# Designing a minibinder for a Streptomyces family I36 peptidase inhibitor

The target is a family I36 peptidase inhibitor from Streptomyces.

Target sequence: MRFRRTVGAAGAALAVAATTLTLAPSASAAKADCPRGYVCVWDTPSFEGEPTRMSQGDIETNLTSNTGIRIYNNGVHHQNADHIWYRVTKGDGEVVEGCPHYPPDTPNYRTVSGPVTFEWARWGGEC

Starting binder: QFDRVINLPPSRAEREQILRDFQSIWRDLRQIIKRKGGKLSPNFRQALREFEKNYRDFQERYLRQ

In silico complex, binder last:
Amino acid sequence: MRFRRTVGAAGAALAVAATTLTLAPSASAAKADCPRGYVCVWDTPSFEGEPTRMSQGDIETNLTSNTGIRIYNNGVHHQNADHIWYRVTKGDGEVVEGCPHYPPDTPNYRTVSGPVTFEWARWGGEC
Amino acid sequence: QFDRVINLPPSRAEREQILRDFQSIWRDLRQIIKRKGGKLSPNFRQALREFEKNYRDFQERYLRQ
């Protein structure tokens, strides 16, 4: 008696629970949406959702965010064109620049929190 | 990054490595496409067109030996 009714309900419940999938850590999924050989930029201070910008070349279009941005170098080794040089301007006018490395070395991404404008990201050599 | 390879005459060894890199990138792109179930955003479709152009340009300039 008990197992027959439980089998039907248990099967459905378990399948649903498995498919809700805890939304597998969004940072991993979002970062994995940046293709190899690309620089990617999110308009959040985290790896969340699909990149707002992605390119095998430079990114020269501005991107404004009220919460922050994240810039990820998913490039490969290619001397003089494998680091991402970037510029971000904060809401108070402060300029932040950097040059994240290609993976697996770190840092290969940079985060600027708060209201910001991403200005550009360009492939270049070592900083 | 890969938009620059067409503007730099590579050595034979560099050419072979760049070709392997293009092939590896294509495999990675296919895995992303599969995960998305073929539902590609306009942004990703543009990124894919960029890859295809760069790979074609590289093949035409440097792999016609």
């Amino acid at each position: 008696m008990r197992f027959r009714r439980t089998v039907g309900a248990a099967g459905a419940a378990l399948a649903v629970a498995a498919t809700t999938l805890t939304l597998a850590p969004s940072a991993s999924a979002a970062k994995a949406d940046c293709p190899r050989g690309y620089v990617c930029v999110w308009d959040t201070p985290s790896f969340e959702g699909e990149p707002t910008r992605m390119s095998q070349g430079d990114i020269e279009t501005n991107l404004t965010s009220n919460t922050g941005i994240r810039i990820y170098n998913n490039g490969v080794h290619h001397q003089n064109a494998d680091h991402i040089w970037y510029r971000v301007t904060k809401g108070d006018g402060e300029v932040v620049e950097g040059c994240p490395h290609y993976p697996p070395d770190t840092p290969n991404y940079r985060t600027v929190s708060g209201p910001v404008t991403f200005e550009w990201a360009r492939w270049g050599g070592e900083c | 990054q890969f938009d620059r390879v067409i503007n730099l005459p590579p050595s034979r060894a560099e050419r072979e490595q760049i070709l392997r890199d293009f092939q590896s990138i294509w495999r990675d792109l296919r895995q992303i496409i599969k995960r998305k179930g073929g539902k590609l955003s306009p942004n990703f479709r543009q990124a894919l067109r960029e890859f295809e152009k760069n790979y074609r340009d590289f093949q035409e300039r440097y792999l016609r030996q």

Every structure and binding outcome here is computed rather than measured.

## Ile25→Val/Ala47→His

Problem: How would Ile25→Val/Ala47→His change the binder's interaction with the target?

Solution: It is predicted to weaken it sharply. Ile25 only grazes the target, while Ala47, in helix 3, sits against the target's Met54 and hydrogen-bonds through its backbone to Tyr38. Histidine may be too bulky there, but the mutant has no reliable pose to check.

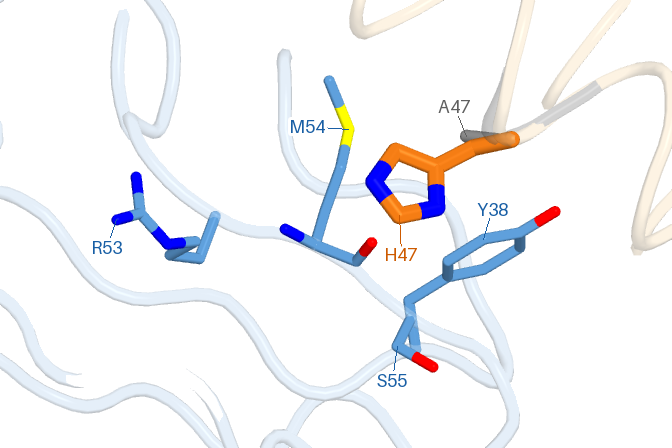
Ala47→His overlaid on the earlier pose near Tyr38 and Met54, with the old side chain gray, the new one orange and target residues blue. Dashes in these pictures mark polar contacts in a single prediction; only those that persist from model to model count as bonds in the text.

## Phe2→Leu/Asn43→Ile/Ala47→Trp/Phe51→Leu

Problem: If you tried Phe2→Leu/Asn43→Ile/Ala47→Trp/Phe51→Leu, what would you anticipate?

Solution: A steep decline in predicted binding. Leu2 loses packing against the target's Gly37, Gln56 and Val76, Ile43 makes no lasting contact, and Leu51 only brushes Gln56. Trp47 reaches the target's Arg53 but gives up the bond to Tyr38. Any of these could contribute.

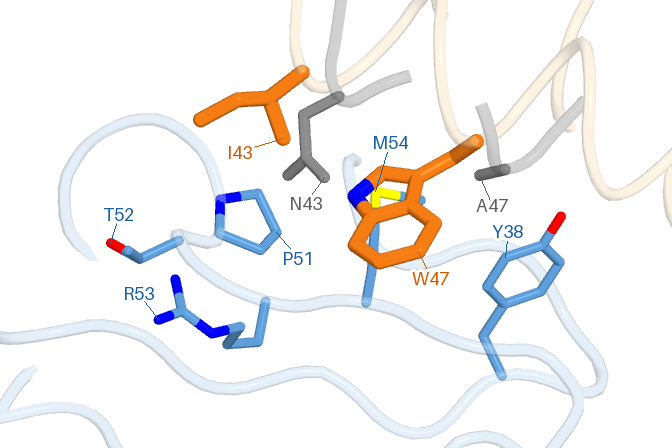
Ala47→Trp and Asn43→Ile beside the target's Tyr38 and Pro51 through Met54.

## Glu50→Leu

Problem: Which direction does binding move with Glu50→Leu?

Solution: Far downward, the prediction says. The binder's Glu50, in helix 3, hydrogen-bonds to the target's Ser55 and Gln56 backbone and packs against both. Leucine's side chain cannot form hydrogen bonds and hardly reaches either residue, suggesting that this site needs a polar partner.

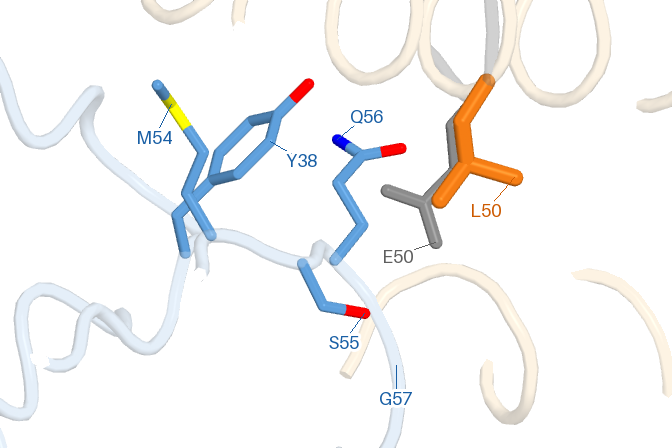
Glu50→Leu beside the target's Ser55 and Gln56.

## Leu29→Tyr

Problem: Should Leu29→Tyr be considered a gain-of-binding mutant?

Solution: No, it is predicted to lose binding. Leu29, in helix 2, rests on the target's Pro35. Tyrosine keeps that contact and adds packing and a hydrogen bond with Tyr38, so the contacts do not explain the loss.

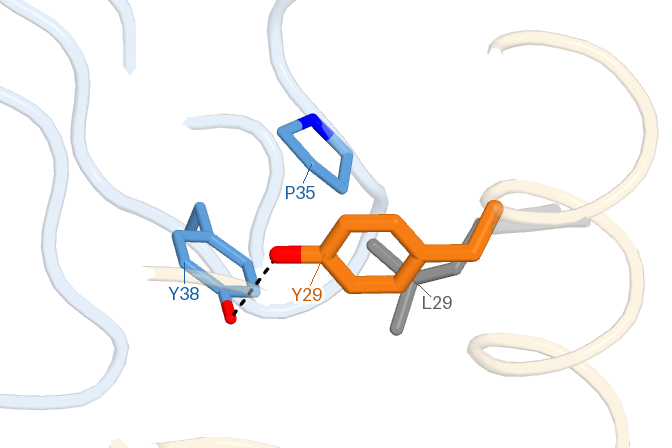
Leu29→Tyr beside the target's Pro35 and Tyr38.

## Arg4→Lys

Problem: How would Arg4→Lys change the interaction?

Solution: It is predicted to strengthen it. Both residues, in helix 1, pack against the target's Trp123, but lysine trades arginine's hydrogen bond to that backbone for a salt bridge with Asp58. The charge pairing probably supplies the gain. This mutant becomes the working design.

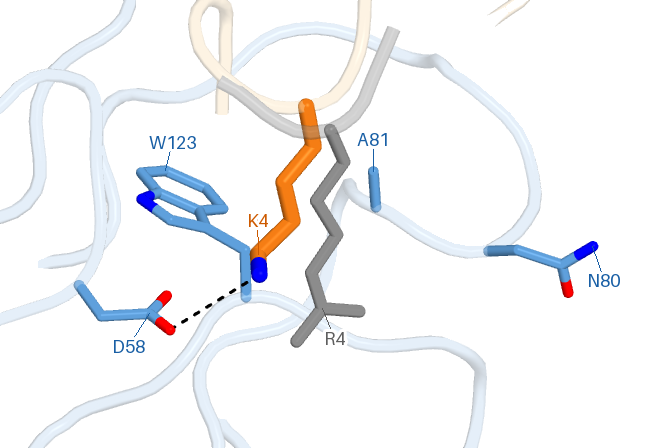
Arg4→Lys near the target's Asp58 and Trp123.

## Ile18→Leu/Ile32→Asn

Problem: What would you anticipate from Ile18→Leu/Ile32→Asn in helix 2?

Solution: A decline in computed binding. Leu18 settles against the target's His78, but Asn32 exchanges isoleucine's packing on Asp33 and Pro35 for a hydrogen bond to the Ala32 backbone. The binder's Phe2 also loses packing. The nonpolar contacts may be worth more than their replacements.

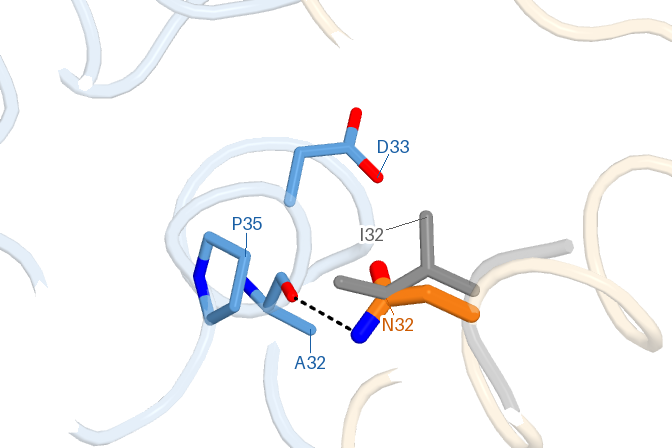
Ile32→Asn beside the target's Ala32, Asp33 and Pro35.

## Asn43→His

Problem: Which way does binding move with Asn43→His?

Solution: Downward, in the model. Asn43, in helix 3, hydrogen-bonds to the backbone of the target's Thr52. Histidine merely leans on Thr52, apparently too little to repay the lost bond.

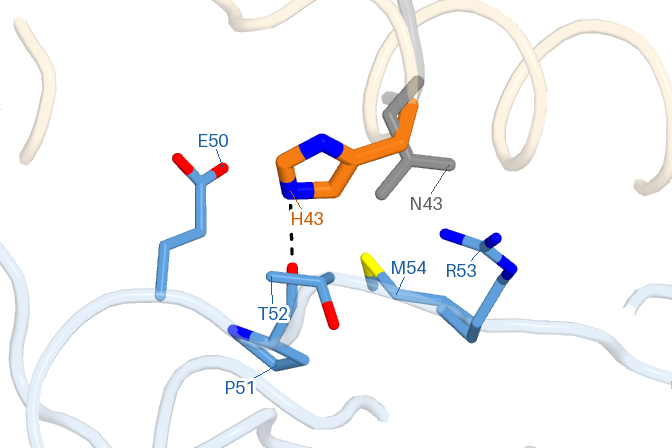
Asn43→His beside the target's Pro51 through Met54.

## Lys4→Met/Asn43→Asp/Ala47→Pro/Glu50→Ala

Problem: Is Lys4→Met/Asn43→Asp/Ala47→Pro/Glu50→Ala a gain-of-binding mutant?

Solution: No, predicted binding falls heavily, and no dependable pose emerges. Met4 cannot form a salt bridge with the target's Asp58, Ala50 lacks glutamate's hydrogen-bonding group, and Pro47 may distort helix 3. Their separate costs are unknown.

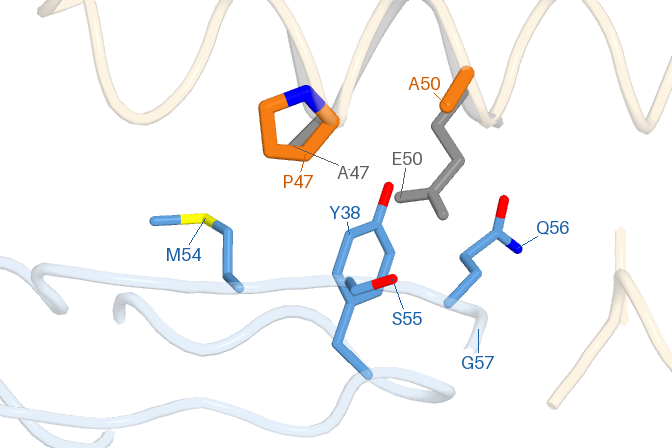
Glu50→Ala and Ala47→Pro near the target's Tyr38, Met54, Ser55 and Gln56.

## Asp3→Thr/Asn43→Val

Problem: How would Asp3→Thr/Asn43→Val change the interaction?

Solution: It is expected to strengthen it. Asp3 scarcely meets the target, whereas Thr3 forms a backbone-to-backbone hydrogen bond with Gln56 and removes a negative charge near Asp58. Val43 swaps the bond to the target's Thr52 for nonpolar packing on Met54, and Lys4 gains a bond to the Trp123 backbone. Either substitution could drive the gain, and both join the working design.

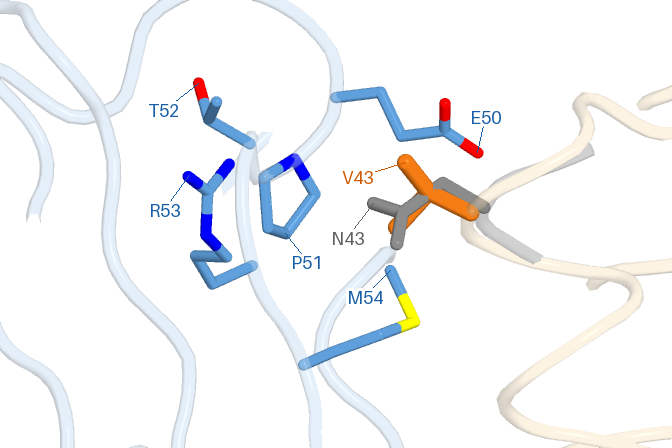
Asn43→Val beside the target's Thr52, Arg53 and Met54.

## Asp28→Glu/Lys34→Tyr/Glu50→Pro/Phe51→Val

Problem: If you tried Asp28→Glu/Lys34→Tyr/Glu50→Pro/Phe51→Val, what would you expect?

Solution: A large predicted decline, without a trustworthy pose. Lys34 and Phe51 have little or no target contact in the working design, while Asp28 bonds to the target's Arg36 backbone. Pro50 is the leading suspect, since it removes glutamate's bonds to the target's Ser55 through Gly57 and may kink the helix.

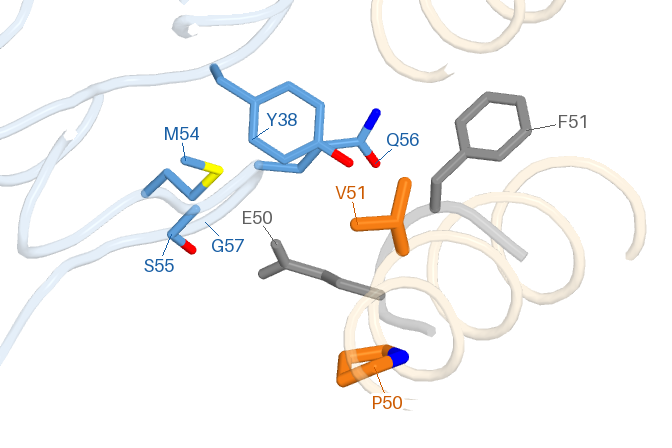
Glu50→Pro and Phe51→Val overlaid on the earlier pose near the target's Tyr38, Ser55 and Gln56.

## Phe2→Trp/Phe44→Asn

Problem: Which direction does binding move with Phe2→Trp/Phe44→Asn?

Solution: Steeply downward, by prediction. Trp2 keeps much of phenylalanine's packing, but Asn44 abandons the target's Met54 for a hydrogen bond to the target's Glu50. The binder's Lys4 also loses its salt bridge. Uncovering Met54 could be costly, though neither substitution is tested alone.

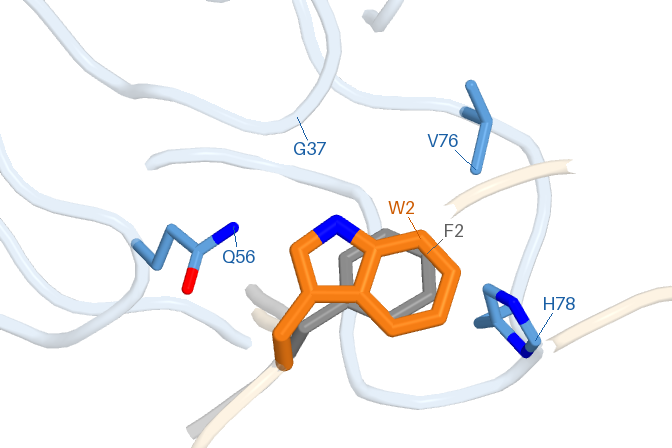
Phe2→Trp among the target's Gly37, Gln56, Val76 and His78.

## Gln1→Asn/Phe2→Met/Leu8→Met/Glu52→Gln

Problem: Should Gln1→Asn/Phe2→Met/Leu8→Met/Glu52→Gln count as a gain-of-binding mutant?

Solution: Yes, it gains predicted binding. Asn1 keeps glutamine's hydrogen bonds and adds a backbone bond to the target's Gly37. Met2 packs on the target's Gln56 instead of Gly37, Val76 and His78, while Met8 reaches His78 from a loop where leucine made no steady contact. Position 52 stays clear of the target. The N-terminal region may simply seat better, and all four substitutions enter the working design.

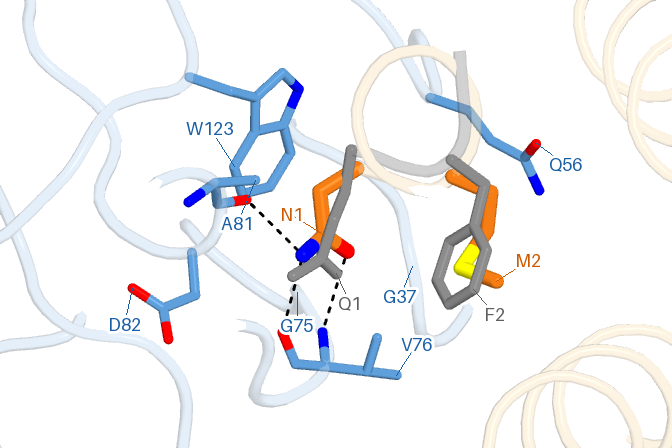
Gln1→Asn and Phe2→Met near the target's Gly37, Gln56, Val76 and Trp123.

## Asn1→His/Glu50→Gln

Problem: How would Asn1→His/Glu50→Gln change the interaction?

Solution: It would weaken it, according to the model. His1 touches more target residues but loses the backbone bond to Gly37, and the binder's Thr3, Lys4 and Met8 each lose packing. Gln50 keeps its bonds to the target's Ser55 and Gln56 but drops the one to Gly57. Either disturbance could be responsible.

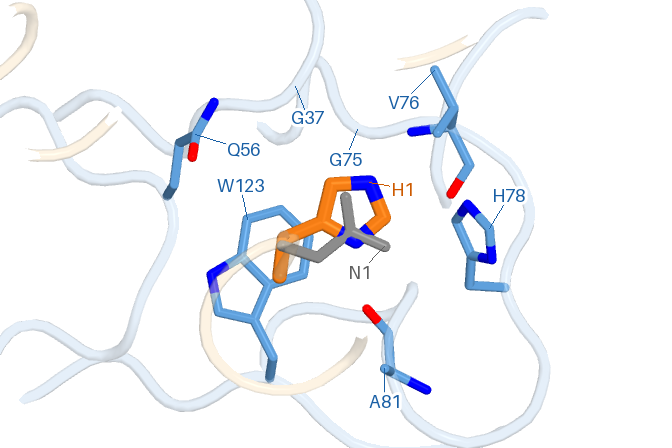
Asn1→His, with the old binder overlaid on the new pose, near the target's Gly37, Val76, His78 and Trp123.

## Leu29→Met/Ser41→Gly

Problem: What would you anticipate from Leu29→Met/Ser41→Gly?

Solution: Essentially no change in predicted binding. Met29 covers the target's Pro35 and Tyr38 as leucine now does. Gly41 loses the loop's hydrogen bond to the target's Glu50, which therefore looks dispensable. The working design stays as it is.

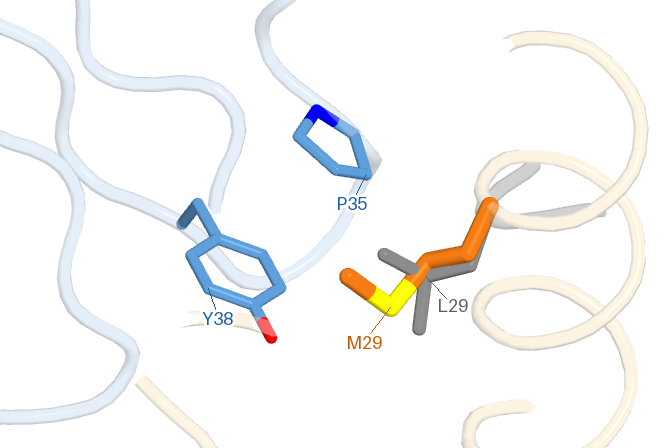
Leu29→Met beside the target's Pro35 and Tyr38.

## Lys36→Gly

Problem: Which way does binding move with Lys36→Gly?

Solution: Far downward in the prediction, with no convincing pose. Lys36, in helix 2, forms salt bridges with the target's Asp33 and Glu50. Glycine can make neither and may also loosen the helix.

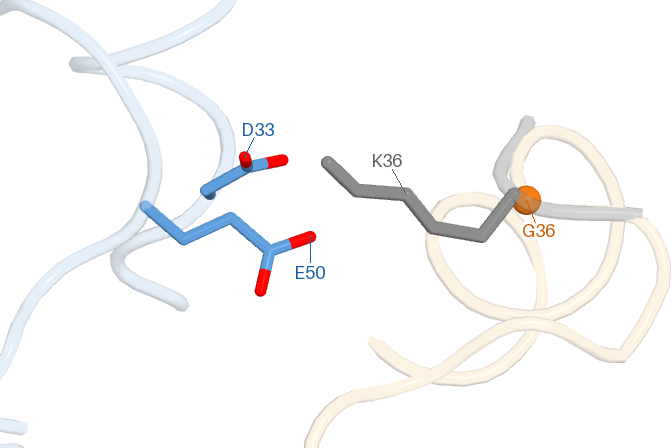
Lys36→Gly overlaid on the earlier pose beside the target's Asp33 and Glu50.

## Asp28→Ala/Leu29→His/Arg35→Lys/Leu48→Met

Problem: Is Asp28→Ala/Leu29→His/Arg35→Lys/Leu48→Met a gain-of-binding mutant?

Solution: No, it loses computed binding. Ala28 drops the bond to the target's Arg36 backbone, and His29 leaves Pro35 while bonding to Tyr38. Lys35 preserves the salt bridge to the target's Asp33 and adds a bond to Ala29, and position 48 remains marginal. The losses at 28 and 29 seem the likelier causes.

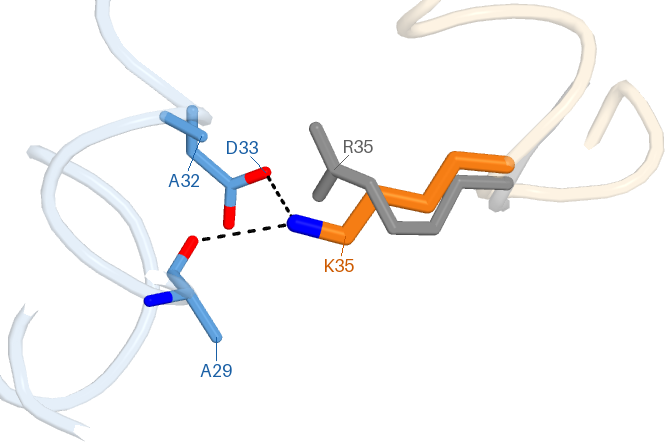
Arg35→Lys near the target's Ala29, Ala32 and Asp33.

## Met2→Tyr/Asp28→Gln/Leu48→Val/Phe51→Tyr

Problem: How would Met2→Tyr/Asp28→Gln/Leu48→Val/Phe51→Tyr change the interaction?

Solution: It likely wouldn't change predicted binding. Tyr2 adds packing on the target's Gly37 and Val76, while the binder's Ile25 and Asp21 lose those same contacts. Gln28 preserves aspartate's interactions, and Val48 and Tyr51 ease away from the target. Gains and losses may cancel, and the working design is unchanged.

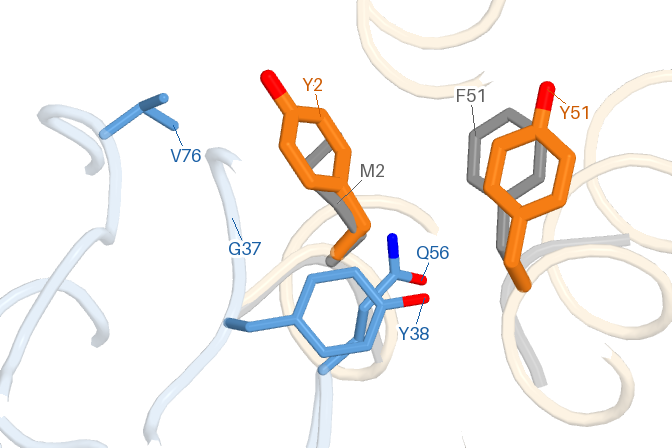
Met2→Tyr and Phe51→Tyr near the target's Gly37, Tyr38, Gln56 and Val76.

## What this target wants from a binder

The best design carries Gln1→Asn/Phe2→Met/Asp3→Thr/Arg4→Lys/Leu8→Met/Asn43→Val/Glu52→Gln. It is predicted to bind far better than the starting binder, with a confidently modelled interface.

Final binder: NMTKVINMPPSRAEREQILRDFQSIWRDLRQIIKRKGGKLSPVFRQALREFQKNYRDFQERYLRQ

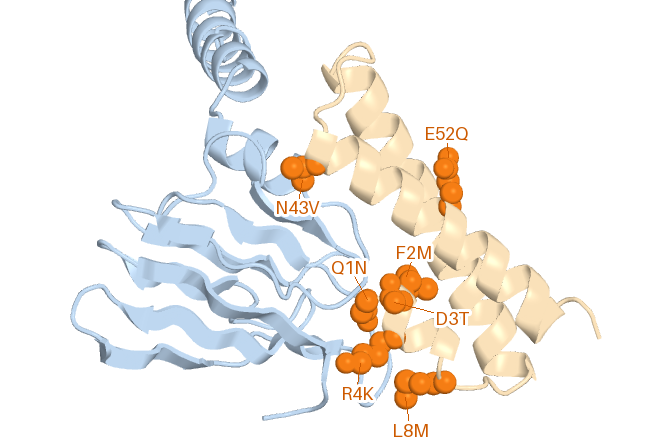
The final complex, with the target pale blue, the binder pale orange and side chains that differ from the start as orange spheres.

At the binder's N-terminus, the predictions favor backbone hydrogen bonds from positions 1 to 3 to the target's Gln56, with Lys4 pairing with Asp58 and resting on Trp123. Position 2 appears to accept methionine or some aromatic side chains.

In helix 2, they favor nonpolar, nonaromatic side chains at 29 and 32 over the target's Pro35, a hydrogen-bonding residue at 28, and positive charge facing the target's Asp33 and Glu50, especially Lys36.

In helix 3, they favor the binder's Glu50 bonding to the target's Ser55 through Gly57, with Val43, Phe44 and a small Ala47 covering Met54, though evidence for those three comes from combined substitutions.

The clearest things to avoid are stripping the polar group from position 50 or the side chain from 36. Prolines in helix 3 and bulk at 47 also look risky, and as Tyr29 shows, extra contacts do not guarantee better predicted binding.